The target is a bacterial aldehyde-activating protein, possibly a single domain of it. Its binding site consists mostly of β-strands and adjoining loops.

Target sequence: METNLEGGCLCGAVRYSVSGPALHTGSCHCRTCRRASSAPELPFAQFATSAFAITRGYPARYRSSPEVVRTFCRTCGSPLTYQHNGKPDRLDIMTCSLDDPDRLPPAYRVWTSHKLSWAVIGDELPAYATTRPAV

Starting binder, a nanobody (VHH): QVQLQESGGGLVQAGGSLRLSCAASGSIFSLKVMGWYRQAPGKQRELVAVIDGGRTFYADSVKGRFTISRDNAKNTVYLQMDSLRPEDTAVYYCNAAPSVVSVTQYWGQGTQVTVSS

Backbone model:
């Protein structure tokens, strides 16, 4: 897995780095992710929280539920991260906020039961109706 | 648990200065992020300043007038507020977290700052 990646928001006001390996990569079709991104799905890559550092500016935070914080650029709105407090040592990076998102393609899809009917999946990735089962 | 206690608020004339303090106690060794937010009546709480592992960030409205600093030995964050304006009137809240991205956050009770013209 790649261990030294950089990313940021559309306007460049917020930048970050990730220095640890990606632990999981996927794409989420749930309703909350669709609203958070205004898109039919939200690709993500999971890292250890300790692997993440802000390198320019400072993101805004939004507590979308008692257990979830999302960060985004206060200037341009680009979503950047997601954390659930059930896994406080893990952090989801919005894959498309990376400078080179092709390095971390999704390996699976989650919440396909909430996929929009016109969003056609053209791959053979493992697809889970809700969450991914534990191994 | 972490507890945050603000002090140093009060009434000051425009152009004056105040220094806010926020002392942290409890399980504080993992708090990388400390900062200040403010909320004026009828407005949303807004970020004023943050110190994150030695990096600082300021809202545009206070840049050049306010300075955040942190004394790790005392587990205390400070906000030096110079050239105060009436629009700086608000309740100022101390905030701390393990990381900017963390769900876990701690808040103080707030201290009133009032700037008279």
């Amino acid at each position: 897995m790649e261990t030294n990646l950089e990313g940021g928001c559309l306007c460049g006001a917020v930048r970050y780095s990730v220095s640890g390996p990606a632990l999981h990569t996927g794409s989420c079709h749930c309703r909350t992710c669709r609203r958070a991104s205004s898109a039919p799905e939200l690709p993500f890559a999971q890292f250890a929280t300790s692997a993440f550092a802000i390198t320019r500016g400072y993101p805004a935070r939004y507590r979308s539920s008692p257990e979830v914080v999302r960060t985004f650029c206060r200037t341009c709105g680009s979503p950047l991260t997601y954390q659930h407090n059930g896994k406080p040592d893990r952090l989801d990076i919005m894959t498309c906020s990376l400078d080179d998102p092709d390095r971390l393609p999704p390996a699976y899809r989650v919440w396909t039961s909430h996929k929009l009917s016109w969003a056609v999946i053209g791959d053979e990735l493992p697809a889970y109706a809700t969450t991914r089962p534990a191994v | 648990q972490v507890q945050l206690q603000e002090s140093g608020g009060g009434l000051v004339q425009a152009g004056g200065s105040l220094r806010l303090s926020c002392a942290a106690s409890g399980s504080i060794f993992s708090l990388k992020v400390m900062g200040w937010y403010r909320q004026a009546p009828g407005k949303q709480r807004e970020l004023v300043a943050v110190i994150d592992g030695g990096r600082t960030f300021y809202a545009d409205s206070v840049k050049g007038r306010f300075t955040i600093s942190r004394d790790n030995a005392k587990n205390t964050v400070y906000l030096q507020m110079d050239s105060l304006r009436p629009e700086d009137t608000a309740v100022y809240y101390c905030n701390a977290a393990p990381s900017v991205v963390s769900v876990t956050q701690y808040w103080g009770q707030g201290t009133q700052v009032t700037v008279s013209s």

Numbering runs sequentially along each chain, not by an antibody scheme. Initially, the binder's CDR2 loop lies against target Thr55, Gly57 and Tyr58, while CDR3 reaches target Phe52, Arg61, Arg63, Gln83 and their neighbours. Every structure and outcome here is a computed view of the interface, not a laboratory measurement. Each mutant is built on and compared with the best design so far, called the reference.

## Mutant 1: Arg55Glu/Val103Ser

With Arg55Glu/Val103Ser, the binder is predicted to hold the target more loosely. In CDR2, Arg55 rests on target Thr55 and hydrogen-bonds to its backbone, whereas glutamate finds no lasting partner. In CDR3, Ser103 adds hydrogen bonds to target Gln83 and Asn85 but gives up valine's packing against Glu67, Val68 and His84. Either swap could be responsible, and neither is kept.

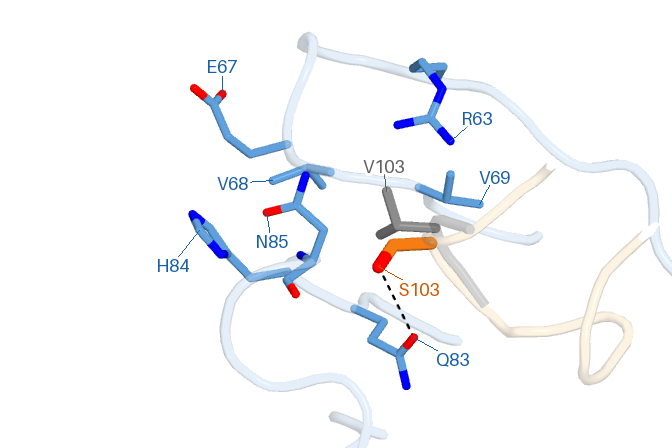
Val103Ser among target Arg63, Val69, Gln83 and Asn85, with the old side chain gray, the new one orange and target residues blue. Only one of the repeated predictions is pictured each time, with dashes for its possible hydrogen bonds; some don't hold up in repeat predictions, and the text doesn't count them.

## Mutant 2: Phe57Asn/Val101Thr

Phe57Asn/Val101Thr brings predicted binding down from the reference. Binder Phe57 lies against target Gly57 and Tyr58; asparagine instead bonds to the target backbone at Ile54 and Gly57. Binder Thr101 trades valine's contacts with target Phe52, Thr81 and Leu91 for a hydrogen bond to Gln83, and binder Val103 also loses contacts. The new polar bonds apparently do not repay the lost packing, and the pair is dropped.

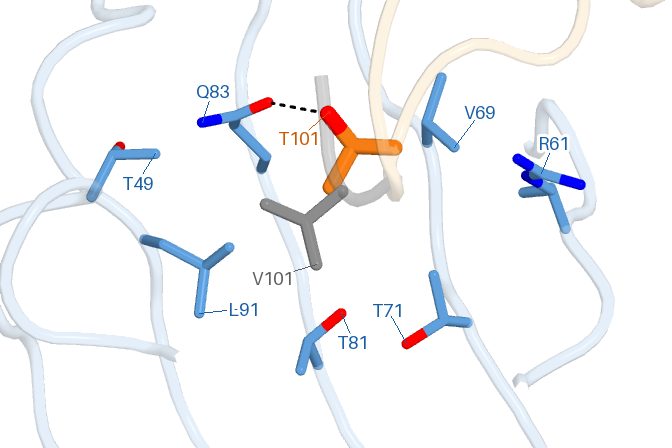
Val101Thr with target Thr81, Gln83 and Leu91.

## Mutant 3: Asp52Ser

The Asp52Ser mutant performs far worse than the reference in the prediction. Asp52, in CDR2, sits against target Tyr58, while the shorter, uncharged serine makes no consistent contact. That difference hardly explains so large a drop, although aspartate might also help shape the loop. Asp52 stays.

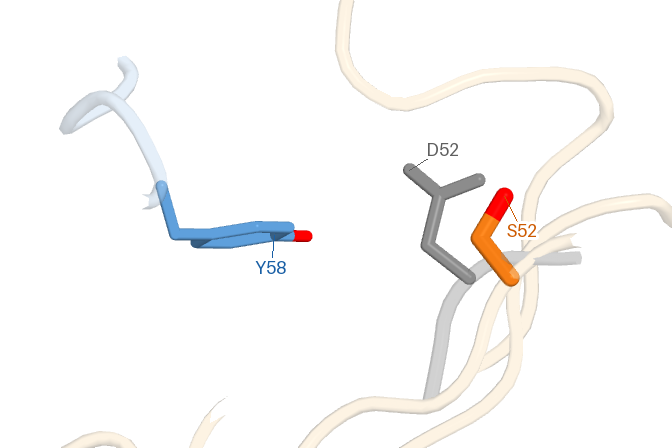
Asp52Ser beside target Tyr58.

## Mutant 4: Phe57Asp/Gln105Ala

Incorporating Phe57Asp/Gln105Ala sharply reduces predicted affinity. Binder Asp57 still touches target Tyr58 and forms a salt bridge with Arg74, but loses the ring's contact with Gly57. In CDR3, Gln105 hydrogen-bonds to target Arg61, which alanine scarcely reaches. The new salt bridge does not rescue the pair, and the cost cannot be divided between the swaps. Both are discarded.

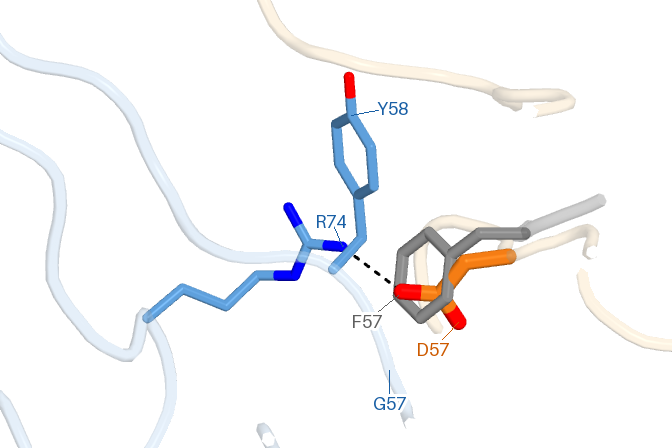
Phe57Asp with target Gly57, Tyr58 and Arg74.

## Mutant 5: Phe57Tyr

Phe57Tyr is expected to leave binding about as it is. Tyrosine covers target Gly57 and Tyr58 just as phenylalanine does, and its hydroxyl gains no hydrogen bond to the target. The shared aromatic ring seems to supply the useful contact. The reference is unchanged.

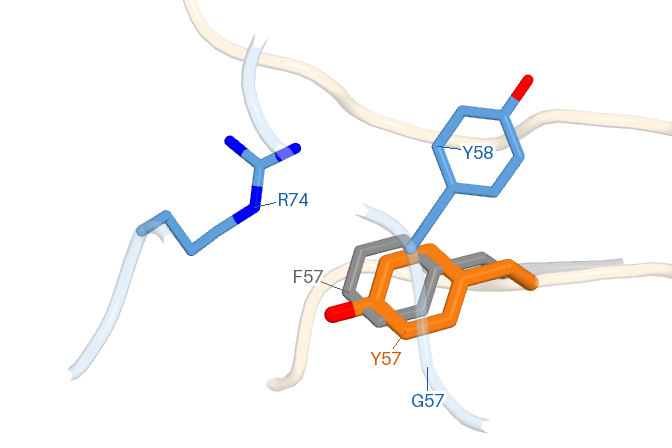
Phe57Tyr near target Gly57, Tyr58 and Arg74.

## Mutant 6: Val101Arg/Val103Met

When Val101Arg/Val103Met is introduced, the modelled complex is much weaker. The mutant cannot be placed reliably on the target, so its contacts are unknown. In the reference, binder Val101 sits among target Phe52, Thr81 and Leu91, a largely nonpolar patch that plausibly rejects a long, charged arginine. Methionine may also contribute, and both valines remain.

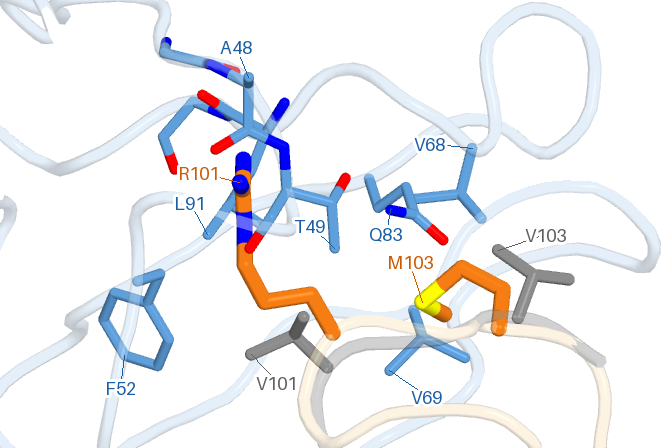
Val101Arg/Val103Met laid onto the reference pose, with target Phe52, Val68, Val69, Gln83 and Leu91.

## Mutant 7: Val101Ala

With Val101Ala, the binder is predicted to grip the target more tightly. Alanine keeps the contact with target Leu91 but no longer reaches Phe52 or Thr81. Elsewhere, binder Phe57 gains contact with target Ile54, and binder Val100 loses its backbone bond to target Arg61. These contacts do not readily explain the gain; perhaps a smaller side chain lets CDR3 settle with less crowding. This mutant becomes the reference.

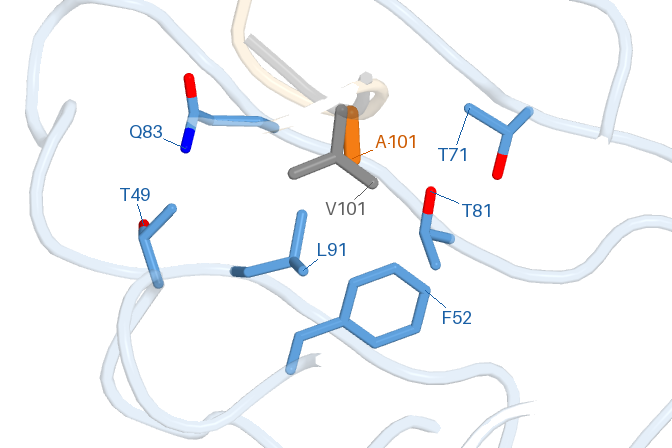
Val101Ala with target Phe52, Thr81 and Leu91.

## Mutant 8: Val100Tyr/Val103Tyr

Val100Tyr/Val103Tyr lowers computed binding relative to the reference. Binder Tyr100 keeps valine's packing and adds hydrogen bonds with target Pro59 and Arg61. Binder Tyr103 bonds to target Arg63 and Pro66 but no longer lies against Gln83 or His84. Meanwhile, CDR2 loses contacts, including that of Asp52 with target Tyr58. Bulkier CDR3 residues may gain locally while displacing the other loop. Neither swap is retained.

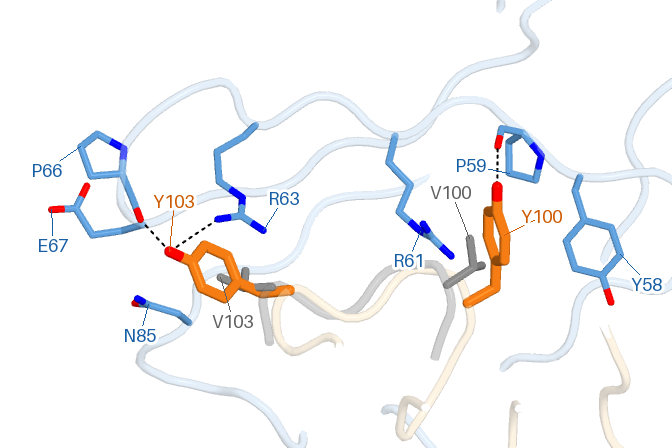
Val100Tyr/Val103Tyr with target Pro59, Arg61, Arg63 and Pro66.

## Mutant 9: Phe57Trp/Ser99Asn

The Phe57Trp/Ser99Asn mutant is predicted to outperform the reference. Binder Trp57 keeps an aromatic face on target Gly57 and Tyr58, though contacts with Ile54 and Arg56 lapse. In CDR3, Ser99 only grazes target Thr49 and Phe52, whereas the longer asparagine hydrogen-bonds to the backbone of both. Those bonds are a plausible source of the gain, but tryptophan may share the credit. Both swaps join Ala101 in the new reference.

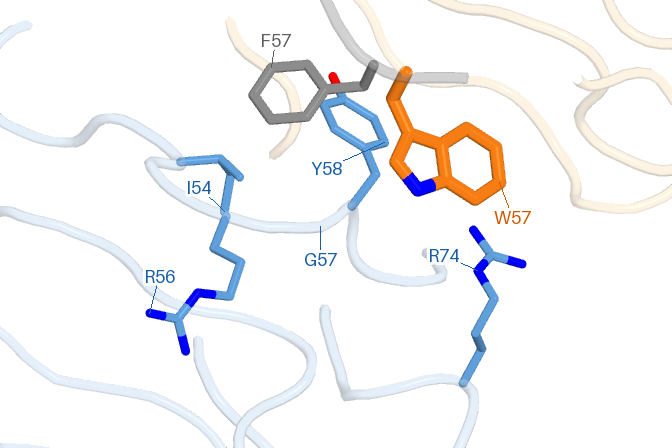
Phe57Trp with target Ile54, Arg56, Gly57, Tyr58 and Arg74.

## Mutant 10: Thr104Gln

Incorporating Thr104Gln does not appreciably alter predicted affinity. Thr104, in CDR3, hydrogen-bonds to target Asn85, which glutamine merely brushes, and binder Val100 regains contact with target Arg61. Either the lost bond matters little or the added packing offsets it. Thr104 is kept.

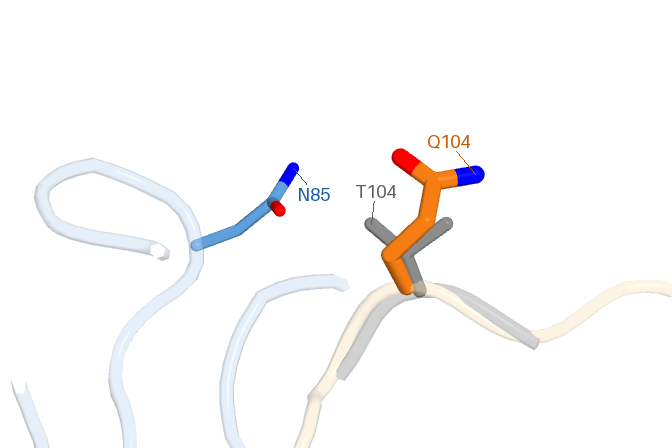
Thr104Gln beside target Asn85.

## Mutant 11: Val50Ile/Ala101Leu

Val50Ile/Ala101Leu is expected to weaken binding greatly. In the reference, Val50 of CDR2 touches target Tyr58, and binder Ala101 touches target Leu91; the mutant yields no dependable binding geometry. Both swaps add bulk. Crowding at position 101 would agree with alanine's advantage over valine, but isoleucine's part is not isolated. The pair is dropped.

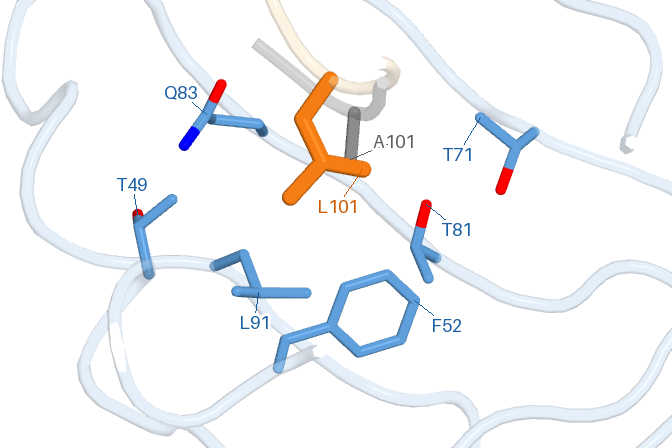
Ala101Leu with target Phe52, Thr81, Gln83 and Leu91.

## Mutant 12: Arg55Tyr

When Arg55Tyr is introduced, the modelled complex is about as tight as before. Binder Arg55 now bonds to the backbone of target Ile54 and Gly57 and leans on Thr55. Tyrosine keeps the Gly57 bond and spreads along target residues 54 to 57, while binder Asn99 loses its bond to target Thr49. Broader packing appears to balance the lost hydrogen bonding, and Arg55 remains.

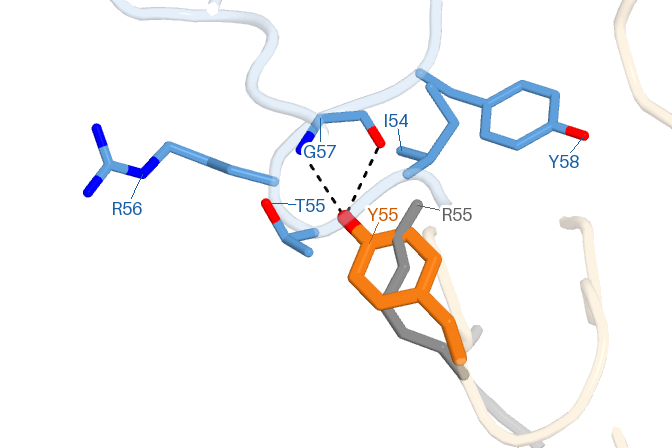
Arg55Tyr alongside target Ile54, Thr55, Arg56 and Gly57.

## Mutant 13: Asn99Met

With Asn99Met, the binder is predicted to attach more loosely. Methionine touches target Thr49 and Phe52 but cannot reproduce the amide's hydrogen bonds to their backbone. This single swap suggests that the exposed backbone there is better served by a polar partner than by nonpolar contact. Asn99 is retained.

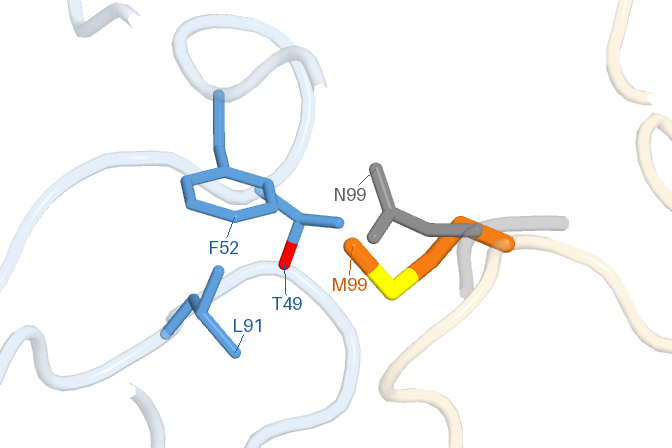
Asn99Met with target Thr49, Phe52 and Leu91.

## Mutant 14: Arg55Gly

Arg55Gly takes computed binding below the reference. Without a side chain, the position loses its hold on target Ile54, Thr55 and Gly57, and CDR2 may also become more flexible. Since tyrosine is tolerated, the need seems to be for reach and contact more than for positive charge. The reference stands.

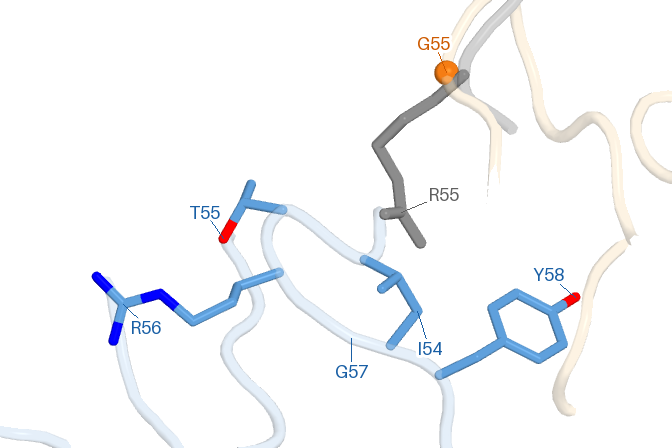
Arg55Gly near target Ile54, Thr55 and Gly57.

## Mutant 15: Gln105Glu

The Gln105Glu mutant performs better than the reference in the prediction. Neutral Gln105 hydrogen-bonds to target Arg61, whereas glutamate, similar in size but negatively charged, forms salt bridges with both Arg61 and Arg63. Target Arg61 also gains a bond to the backbone of binder Ser102 and loses those to binder Tyr37 and Asn95. Charge pairing probably outweighs the losses, and the swap is carried forward.

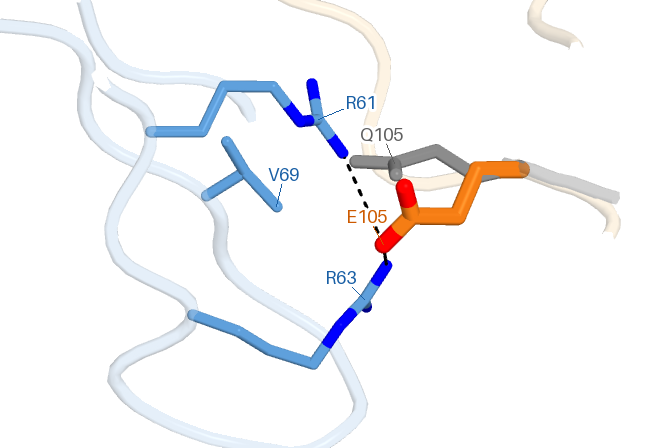
Gln105Glu with target Arg61, Arg63 and Val69.

## The resulting design and the target's preferences

Mutant 15 is the best design overall. It carries Phe57Trp/Ser99Asn/Val101Ala/Gln105Glu and is predicted to bind far better than the starting nanobody, with a confidently modelled interface.

Final sequence: QVQLQESGGGLVQAGGSLRLSCAASGSIFSLKVMGWYRQAPGKQRELVAVIDGGRTWYADSVKGRFTISRDNAKNTVYLQMDSLRPEDTAVYYCNAAPNVASVTEYWGQGTQVTVSS

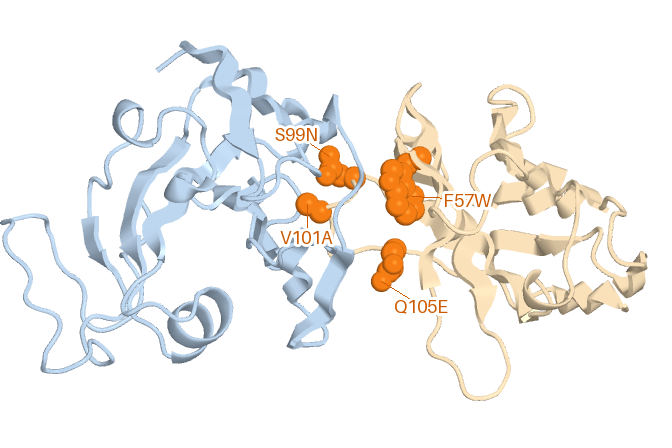
The whole final complex, with the target pale blue, the binder pale orange and side chains that differ from the start as orange spheres.

In CDR2, the predictions favor surrounding target Tyr58 with Val50, Asp52 and an aromatic residue at position 57. Binder position 55 does best with a large side chain, arginine or tyrosine, that reaches the target backbone around Thr55.

In CDR3, they favor asparagine at 99 to bond with the target backbone, a small alanine at 101 beside target Leu91, and glutamate at 105 facing target Arg61 and Arg63. Valines at 100 and 103 provide compact nonpolar packing and backbone hydrogen bonds, although neither is varied alone.

The predictions argue against serine at binder position 52, glycine at 55 and methionine at 99. On the weaker evidence of paired swaps, they also disfavor glutamate at 55, small polar residues at 57, and added bulk at 100, 101 or 103. New polar bonds appear most useful on this target when the existing packing of both loops is largely preserved.